Scientist: The target is the transcription antitermination protein NusB from Rhodospirillales: MTVNPSVARRSAARLVAVQVLYQMEMTATSAEQALVDDRDRRSEAKRGPIAEPDSSLLGRIVRGVSADTKPLDLRIGDALSGDWTVERLEAVLRAILRAGAWELEARPQTPARVCISEWVDVAHAFYSGPEPGLVNAVLDRLGQAIRPGEMGRGN

The starting minibinder is: MSEEEIEEIKRRIREFLEKEDYDGLIEYLKEVAKSIPEDETIHVIITGPGPIKRGKFGNKVHLLPIEPPPSEKEKPSEYEVIILERRR

The predicted pose of the binder on its target:
């Protein structure tokens, strides 16, 4: 089975976007500085374990989340159960949910099921516990809210 | 921390990873945590195939492993090591 190179580059872009969003939060750097830092590191690296990311998608995710963080967090908070808030989430999990929420809203050309599956796959790269299941549940709720005609009963 | 110190830490991490000495890596990061100034933290992001678990050492060193899905066609061959630092 052969993976389409464009698909591989977009999947890599999503994974790298989480790394960049994590850097921004942990080091208090701007989206533009974090993107530059990532590009510099990749331009010096030899072939690594991640495929070359689609740089356009990477930039759109990072900038989009940064520009709309508060609205995204409100939507995520509404989809979380109980007394959980976005601020109480582990930082990588927060980054994944912000990026997934952004993509569900900003990229309607990608079917919601595909978008959710891709971000759950990213969660599997970072977590070996229940977190990918939580990403799936939250993004499914967000997809139903953002794209009600497309999601239906979740089938 | 200086750039030279960060590059030395990356080099040591790569040595442990190449030897698949994950226990040694953890012990090394504990020692790094002792040497970091109290107002600094570093985040060590390691991307690659090994069985490395998340960790925090003295609230100054945060280990974040990333295990990308294996390709049916290719095997991951190298680790990527990124160190992010923050003061306060």
């Amino acid at each position: 089975m052969t993976v389409n190179p464009s698909v591989a580059r977009r999947s890599a872009a999503r994974l790298v976007a989480v790394q960049v969003l994590y850097q921004m939060e942990m080091t208090a750097t701007s989206a533009e500085q974090a993107l530059v830092d990532d590009r510099d590191r990749r331009s010096e690296a030899k072939r690594g374990p991640i495929a070359e990311p689609d740089s356009s998608l990477l930039g759109r995710i990072v900038r989009g989340v940064s520009a709309d963080t508060k609205p995204l967090d409100l939507r995520i908070g509404d989809a979380l159960s109980g007394d959980w808030t976005v601020e109480r989430l582990e930082a990588v999990l927060r980054a994944i949910l912000r990026a997934g929420a952004w993509e569900l809203e900003a990229r309607p050309q990608t079917p919601a099921r595909v978008c959710i599956s891709e971000w759950v796959d990213v969660a599997h790269a970072f977590y070996s516990g229940p977190e990918p299941g939580l990403v799936n549940a939250v993004l499914d709720r967000l997809g139903q809210a953002i794209r009600p005609g497309e999601m239906g009963r979740g089938n | 921390m200086s750039e030279e110190e960060i590059e030395e830490i990356k080099r040591r991490i790569r040595e442990f990873l190449e030897k698949e000495d994950y226990d040694g890596l953890i012990e090394y990061l504990k020692e790094v945590a002792k040497s970091i100034p109290e107002d600094e933290t570093i985040h060590v992001i390691i991307t690659g195939p090994g069985p490395i678990k998340r960790g925090k050492f003295g609230n100054k060193v945060h280990l974040l492993p990333i295990e990308p899905p294996p390709s049916e066609k290719e095997k991951p061959s190298e680790y990527e090591v990124i160190i992010l630092e923050r003061r306060r």

Colleague: Every structure and binding outcome here is a computed prediction, not a measurement.

Scientist: How does predicted binding shift, if at all, with the binder replacements L64F and E80D?

Colleague: It shifts sharply downward. Binder L64 rests against target Y22, V92 and F126, while binder E80 forms a salt bridge with target R42. Phenylalanine may crowd that hydrophobic patch, and aspartate may be too short for the bridge, but the variant has no reliable pose to inspect. The starting design remains our template, the best so far, on which each step builds.

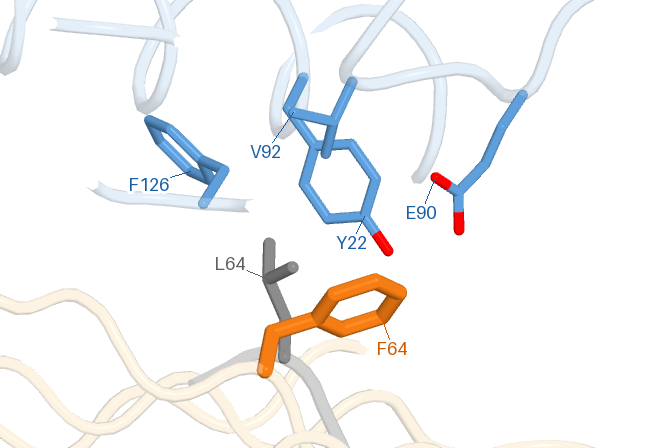
Binder L64F beside target Y22, E90, V92 and F126, with the old side chain gray, the new one orange and target residues blue. These views use one predicted model apiece and draw its polar contacts as dashes; some don't hold up in repeat predictions, and the text doesn't count them.

Scientist: Do P65T and L84K reduce the binder's predicted affinity?

Colleague: Yes, greatly, and its placement becomes uncertain. Binder P65 only grazes target A125 and F126, and binder L84 lies against target Q23. Losing the proline might loosen its strand, or lysine might sit poorly where leucine fits. The template stays.

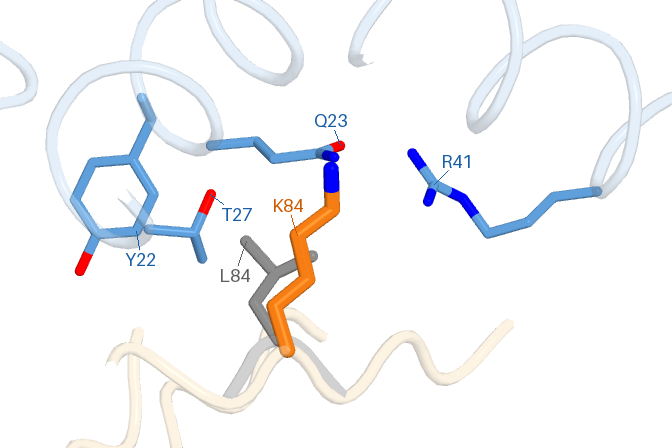
Binder L84K, overlaid on the template's pose, near target Y22, Q23, T27 and R41.

Scientist: Explain what R54A with L64P does to binding.

Colleague: The pair severely impairs modelled binding, leaving no dependable pose. Binder R54 makes a salt bridge with target E90, hydrogen-bonds to the backbone of F126 and leans on Y127. Alanine cannot supply those polar contacts, and proline at binder position 64 may distort its strand. Either could explain the loss.

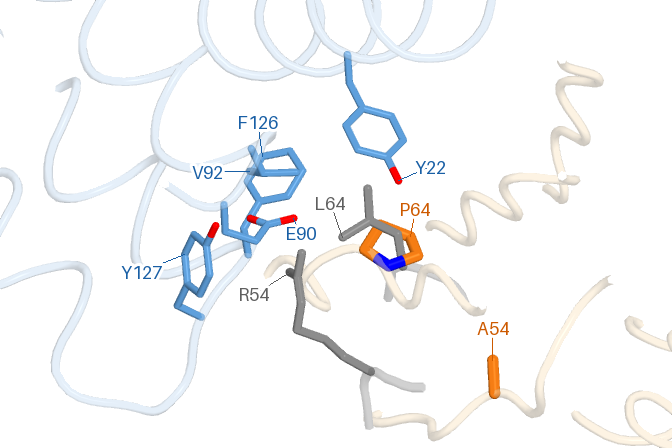
Binder R54A and L64P, overlaid on the template's pose, with target Y22, E90, V92, F126 and Y127.

Scientist: Can you tell me how binding shifts with E67K and E74K?

Colleague: It is predicted to shift upward, and both replacements enter the template. Binder position 67 keeps its backbone hydrogen bond to target A125, while position 74 loses its salt bridge with target R47. Those contacts don't explain the gain.

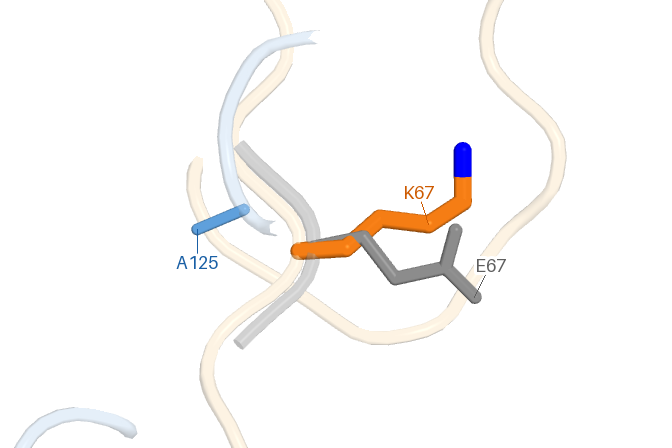
Binder E67K beside target A125.

Scientist: Do K67I and E72F reduce the expected affinity?

Colleague: No, they leave it about as it is, so neither is kept. Binder E72 hardly reaches the target, whereas F72 lies against target S11, L15, D121 and V122 and forms a backbone hydrogen bond with A51. Binder I67 retains the bond to target A125, but binder R54 loses its bond to target F126. Gains and losses may cancel.

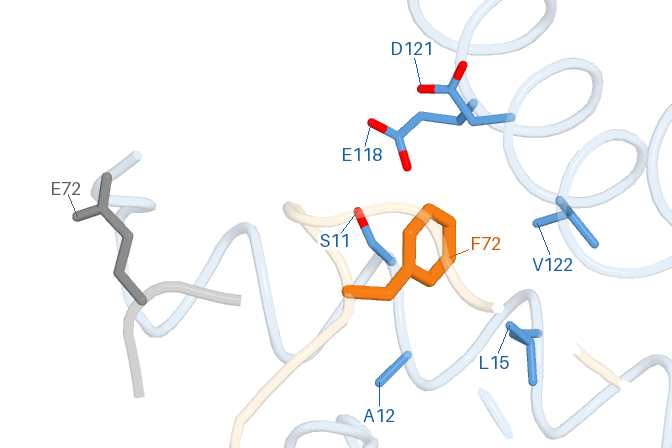
Binder E72F near target S11, L15, D121 and V122, with the old binder overlaid on the new pose.

Scientist: What do S77Y and Y79M do to binding?

Colleague: They impair predicted binding. Binder position 77 has no lasting target contact with either side chain, and position 79 loses only a faint touch on target P49. So small a change in contacts leaves the decline unexplained.

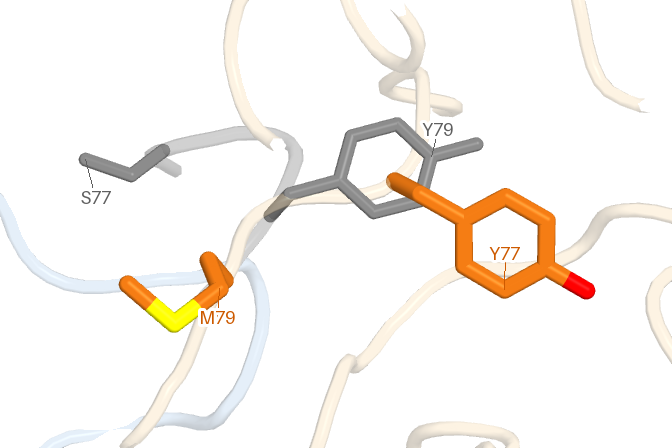
Binder S77Y and Y79M, with the old binder overlaid on the new pose and no target residue near enough to draw.

Scientist: Which way, if any, does binding move with H43K and I82K?

Colleague: Far downward in the prediction, with no trustworthy pose. Binder H43 hydrogen-bonds to target Y22 and nestles against it and M26, while binder I82 touches target R41. Lysine might miss histidine's bonding geometry at the first site or be repelled by the arginine at the second.

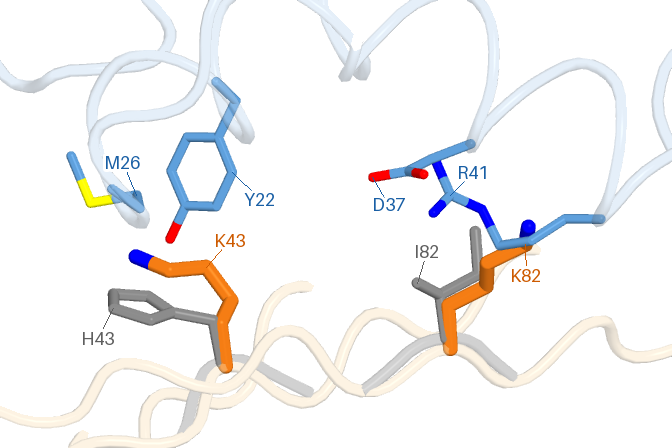
Binder H43K and I82K, overlaid on the template's pose, with target Y22, M26, D37 and R41.

Scientist: Do E80I and L84W lower the computed affinity?

Colleague: No, it stays roughly level, and the template is unchanged. Binder position 80 lets go of target P49, and position 84 trades its contact with target Q23 for a brush with T27. The pose shifts, bringing binder P76 against target P49 and binder Y79 against target R42 and A45, which may compensate.

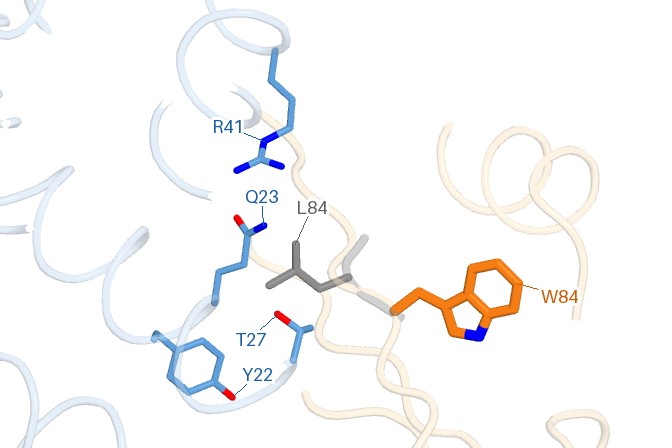
Binder L84W among target Y22, Q23, T27 and R41.

Scientist: Explain the effect of R54V with K67L.

Colleague: They badly impair predicted binding, and the binder cannot be placed with confidence. Valine cannot reproduce binder R54's polar links to target E90 and F126. Binder K67 holds target A125 through its backbone, which leucine could also do, so losing the arginine seems the likelier cause, though this step doesn't isolate it.

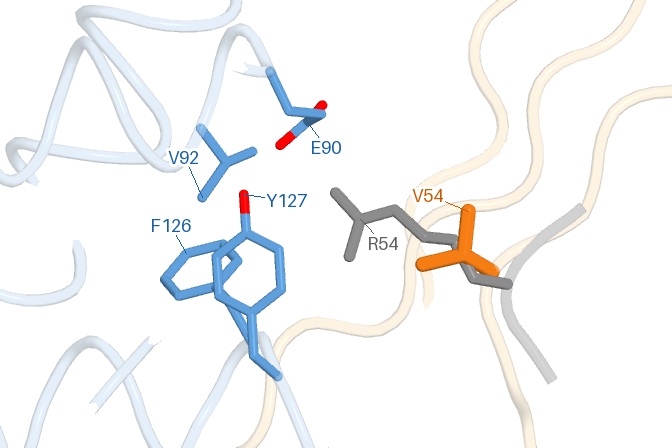
Binder R54V, overlaid on the template's pose, near target E90, V92, F126 and Y127.

Scientist: How does binding shift, if at all, with I66V and K75D?

Colleague: Predicted binding rises, and both join the template. Binder V66 keeps isoleucine's contacts with target L15, A125 and F126 but leaves Q19, which gains a hydrogen bond from binder T47. Binder K75 has no stable partner, whereas D75 hydrogen-bonds to the backbone of target G48 through both its backbone and its side chain. Binder E78 also settles against that glycine. Either the smaller side chain or the anchored loop could be responsible.

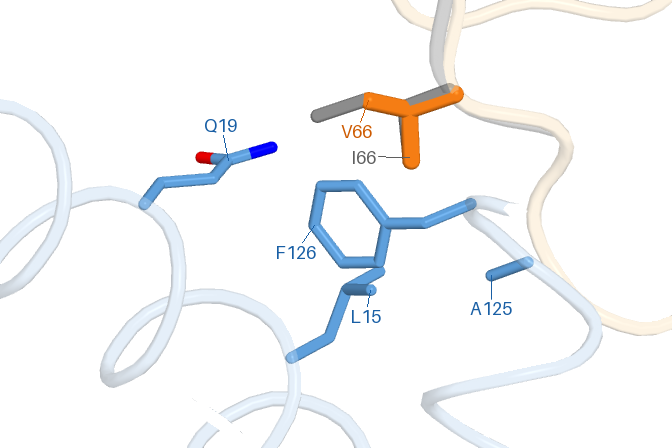
Binder I66V among target L15, Q19, A125 and F126.

Scientist: Does L64I alone reduce the predicted affinity?

Colleague: No, it leaves it much the same. Binder I64 still meets target Y22 and F126, though no longer V92, suggesting that the aromatic pair accepts either aliphatic shape. The template keeps leucine.

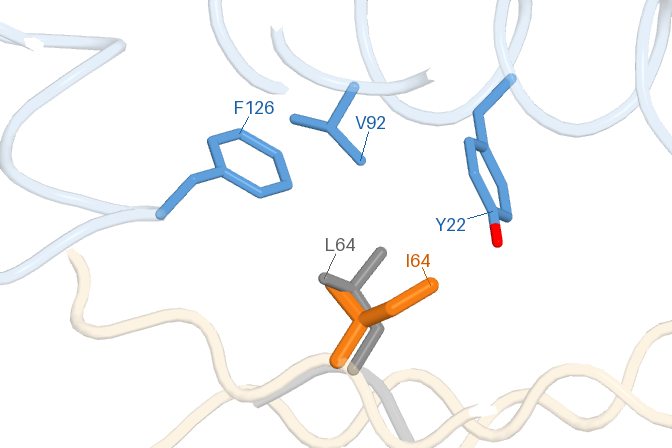
Binder L64I beside target Y22, V92 and F126.

Scientist: What does combining R54L with L64I do?

Colleague: It greatly impairs modelled binding. Binder L54 loses the salt bridge to target E90 and the hydrogen bond to F126, and only skims Y127. Since L64I alone changes little, this points to R54L: a hydrophobic side chain apparently cannot stand in for arginine's charge and hydrogen bonding.

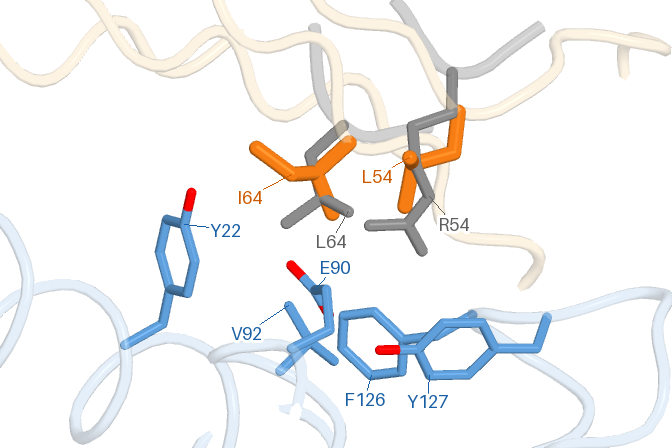
Binder R54L and L64I with target Y22, E90, V92, F126 and Y127.

Scientist: Can you tell me whether binding shifts with P68N?

Colleague: It is predicted to fall steeply. Both side chains merely graze target P49, and binder P69 even gains a contact with target L15, so the contacts don't account for it. Proline restricts the backbone, and may be holding this binder loop in a useful shape.

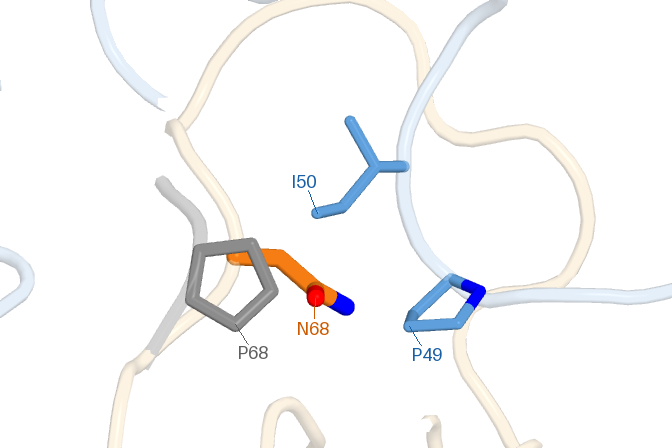
Binder P68N near target P49 and I50.

Scientist: Do L64I and E72D together reduce the modelled affinity?

Colleague: No, it is about unchanged, and neither is carried forward. Binder I64 again touches target Y22 and F126, and binder D72, like the glutamate, finds no steady partner. Elsewhere some contacts come and others go, including binder T47's hydrogen bond to target Q19, with little net effect.

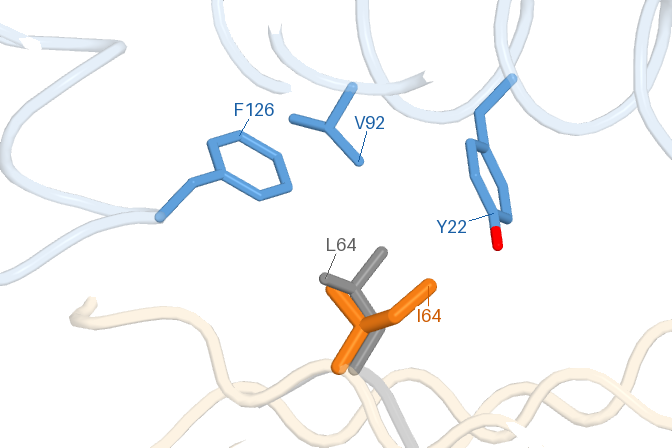
Binder L64I with target Y22, V92 and F126.

Scientist: Explain what E72I does to binding.

Colleague: It enhances predicted binding and becomes part of the template. Where glutamate has no lasting contact, binder I72 tucks against target A8, S11, A12, L15 and I50, and its backbone hydrogen-bonds to that of A51. This mostly nonpolar surface between a helix and a loop probably suits isoleucine because it can be buried without the cost of stripping water from a charge.

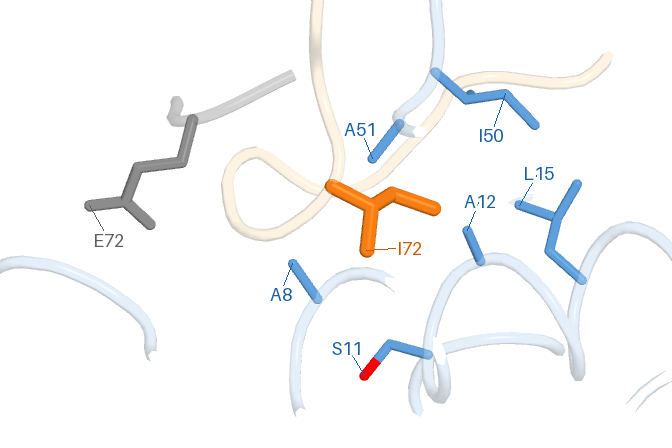
Binder E72I among target A8, S11, A12, L15, I50 and A51, with the old binder overlaid on the new pose.

Scientist: How does binding move, if at all, with I72W and E80W?

Colleague: Computed binding drops a long way, and no reliable pose emerges. Tryptophan may be too large for binder I72's site by target A8 and A12, and it cannot make binder E80's salt bridge to target R42. This step doesn't separate the two.

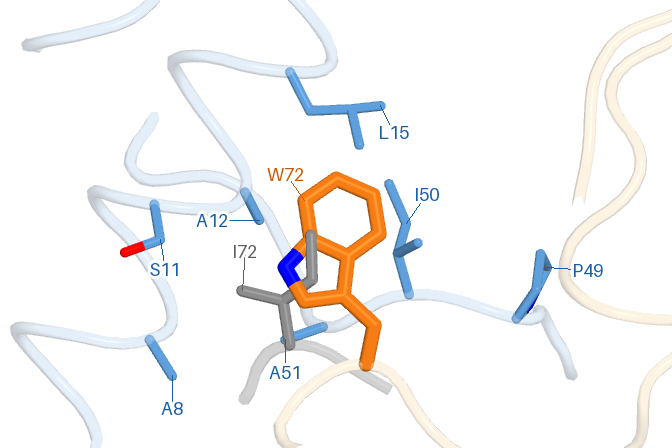
Binder I72W, overlaid on the template's pose, near target A8, S11, A12, L15, I50 and A51.

Scientist: Do H43G and E80T reduce the expected affinity?

Colleague: Yes, they reduce it. Without a side chain, binder G43 loses target Y22 and scarcely reaches M26. Binder T80 still touches target P49 but gives up the salt bridge to R42. Either loss could contribute.

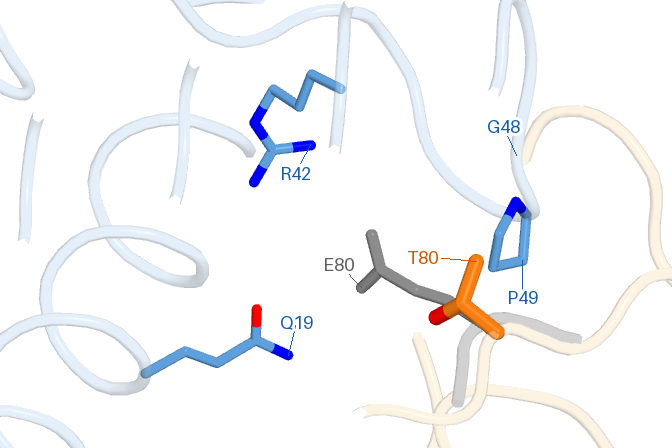
Binder E80T beside target Q19, R42, G48 and P49.

Scientist: What do K67A and P69A do to binding?

Colleague: They strongly impair it in the prediction. Binder A67 keeps the backbone bond to target A125, while position 69 loses light contacts with target L15 and A125. Along the loop, binder P68 parts from target I50, binder I72 leaves target A8, and binder D75 loses its backbone-to-backbone bond with target G48. A loop loosened by removing proline would fit, but K67A may also matter.

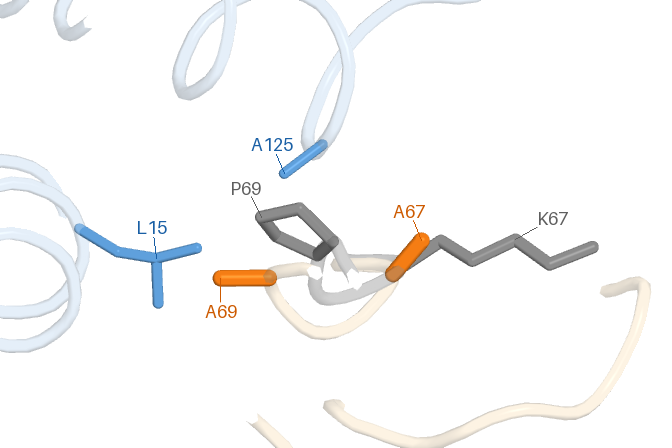
Binder K67A and P69A near target L15 and A125.

Scientist: Which design ranks best overall?

Colleague: The template carrying I66V, E67K, E72I, E74K and K75D, which has a confidently modelled interface and is predicted to bind far better than the start: MSEEEIEEIKRRIREFLEKEDYDGLIEYLKEVAKSIPEDETIHVIITGPGPIKRGKFGNKVHLLPVKPPPSIKKDPSEYEVIILERRR

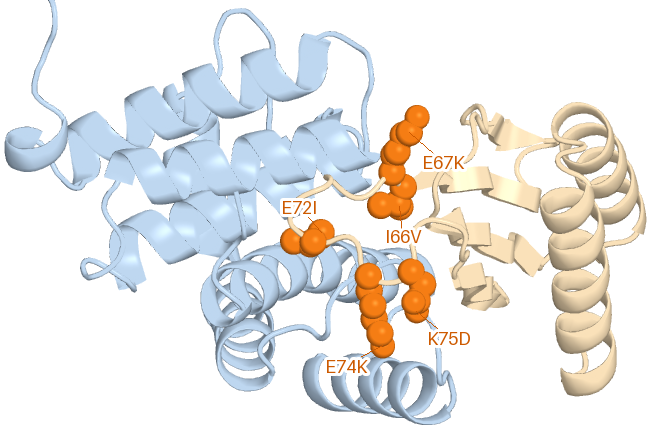
The whole final complex, with the target pale blue, the binder pale orange and side chains that differ from the start as orange spheres.

Scientist: So what does this target want from a binder?

Colleague: The predictions favor arginine at binder position 54, reaching target E90, F126 and Y127, and medium-sized aliphatic side chains on the nonpolar surfaces. That means leucine or isoleucine at 64 against target Y22 and F126, valine at 66 against target L15, A125 and F126, and isoleucine at 72 between target A8, A12, L15 and I50.

They also favor a binder loop that hydrogen-bonds to the target's backbone, from positions 67, 72, 74 and 75 to target A125, A51, P49 and G48 respectively. Binder P68, and possibly P69, seem to support that loop. Aspartate at 75 adds a side-chain bond, though its benefit is seen only together with V66. Binder H43 by target Y22 and binder E80 by target R42 look worth keeping, but the evidence comes from paired replacements, and one pair removes E80 at little predicted cost.

They argue against small or hydrophobic replacements for binder R54 and against removing those loop prolines. Less certainly, since each comes paired with another change, they disfavor phenylalanine or proline at 64, tryptophan at 72 or 80, and lysine at 43, 82 or 84.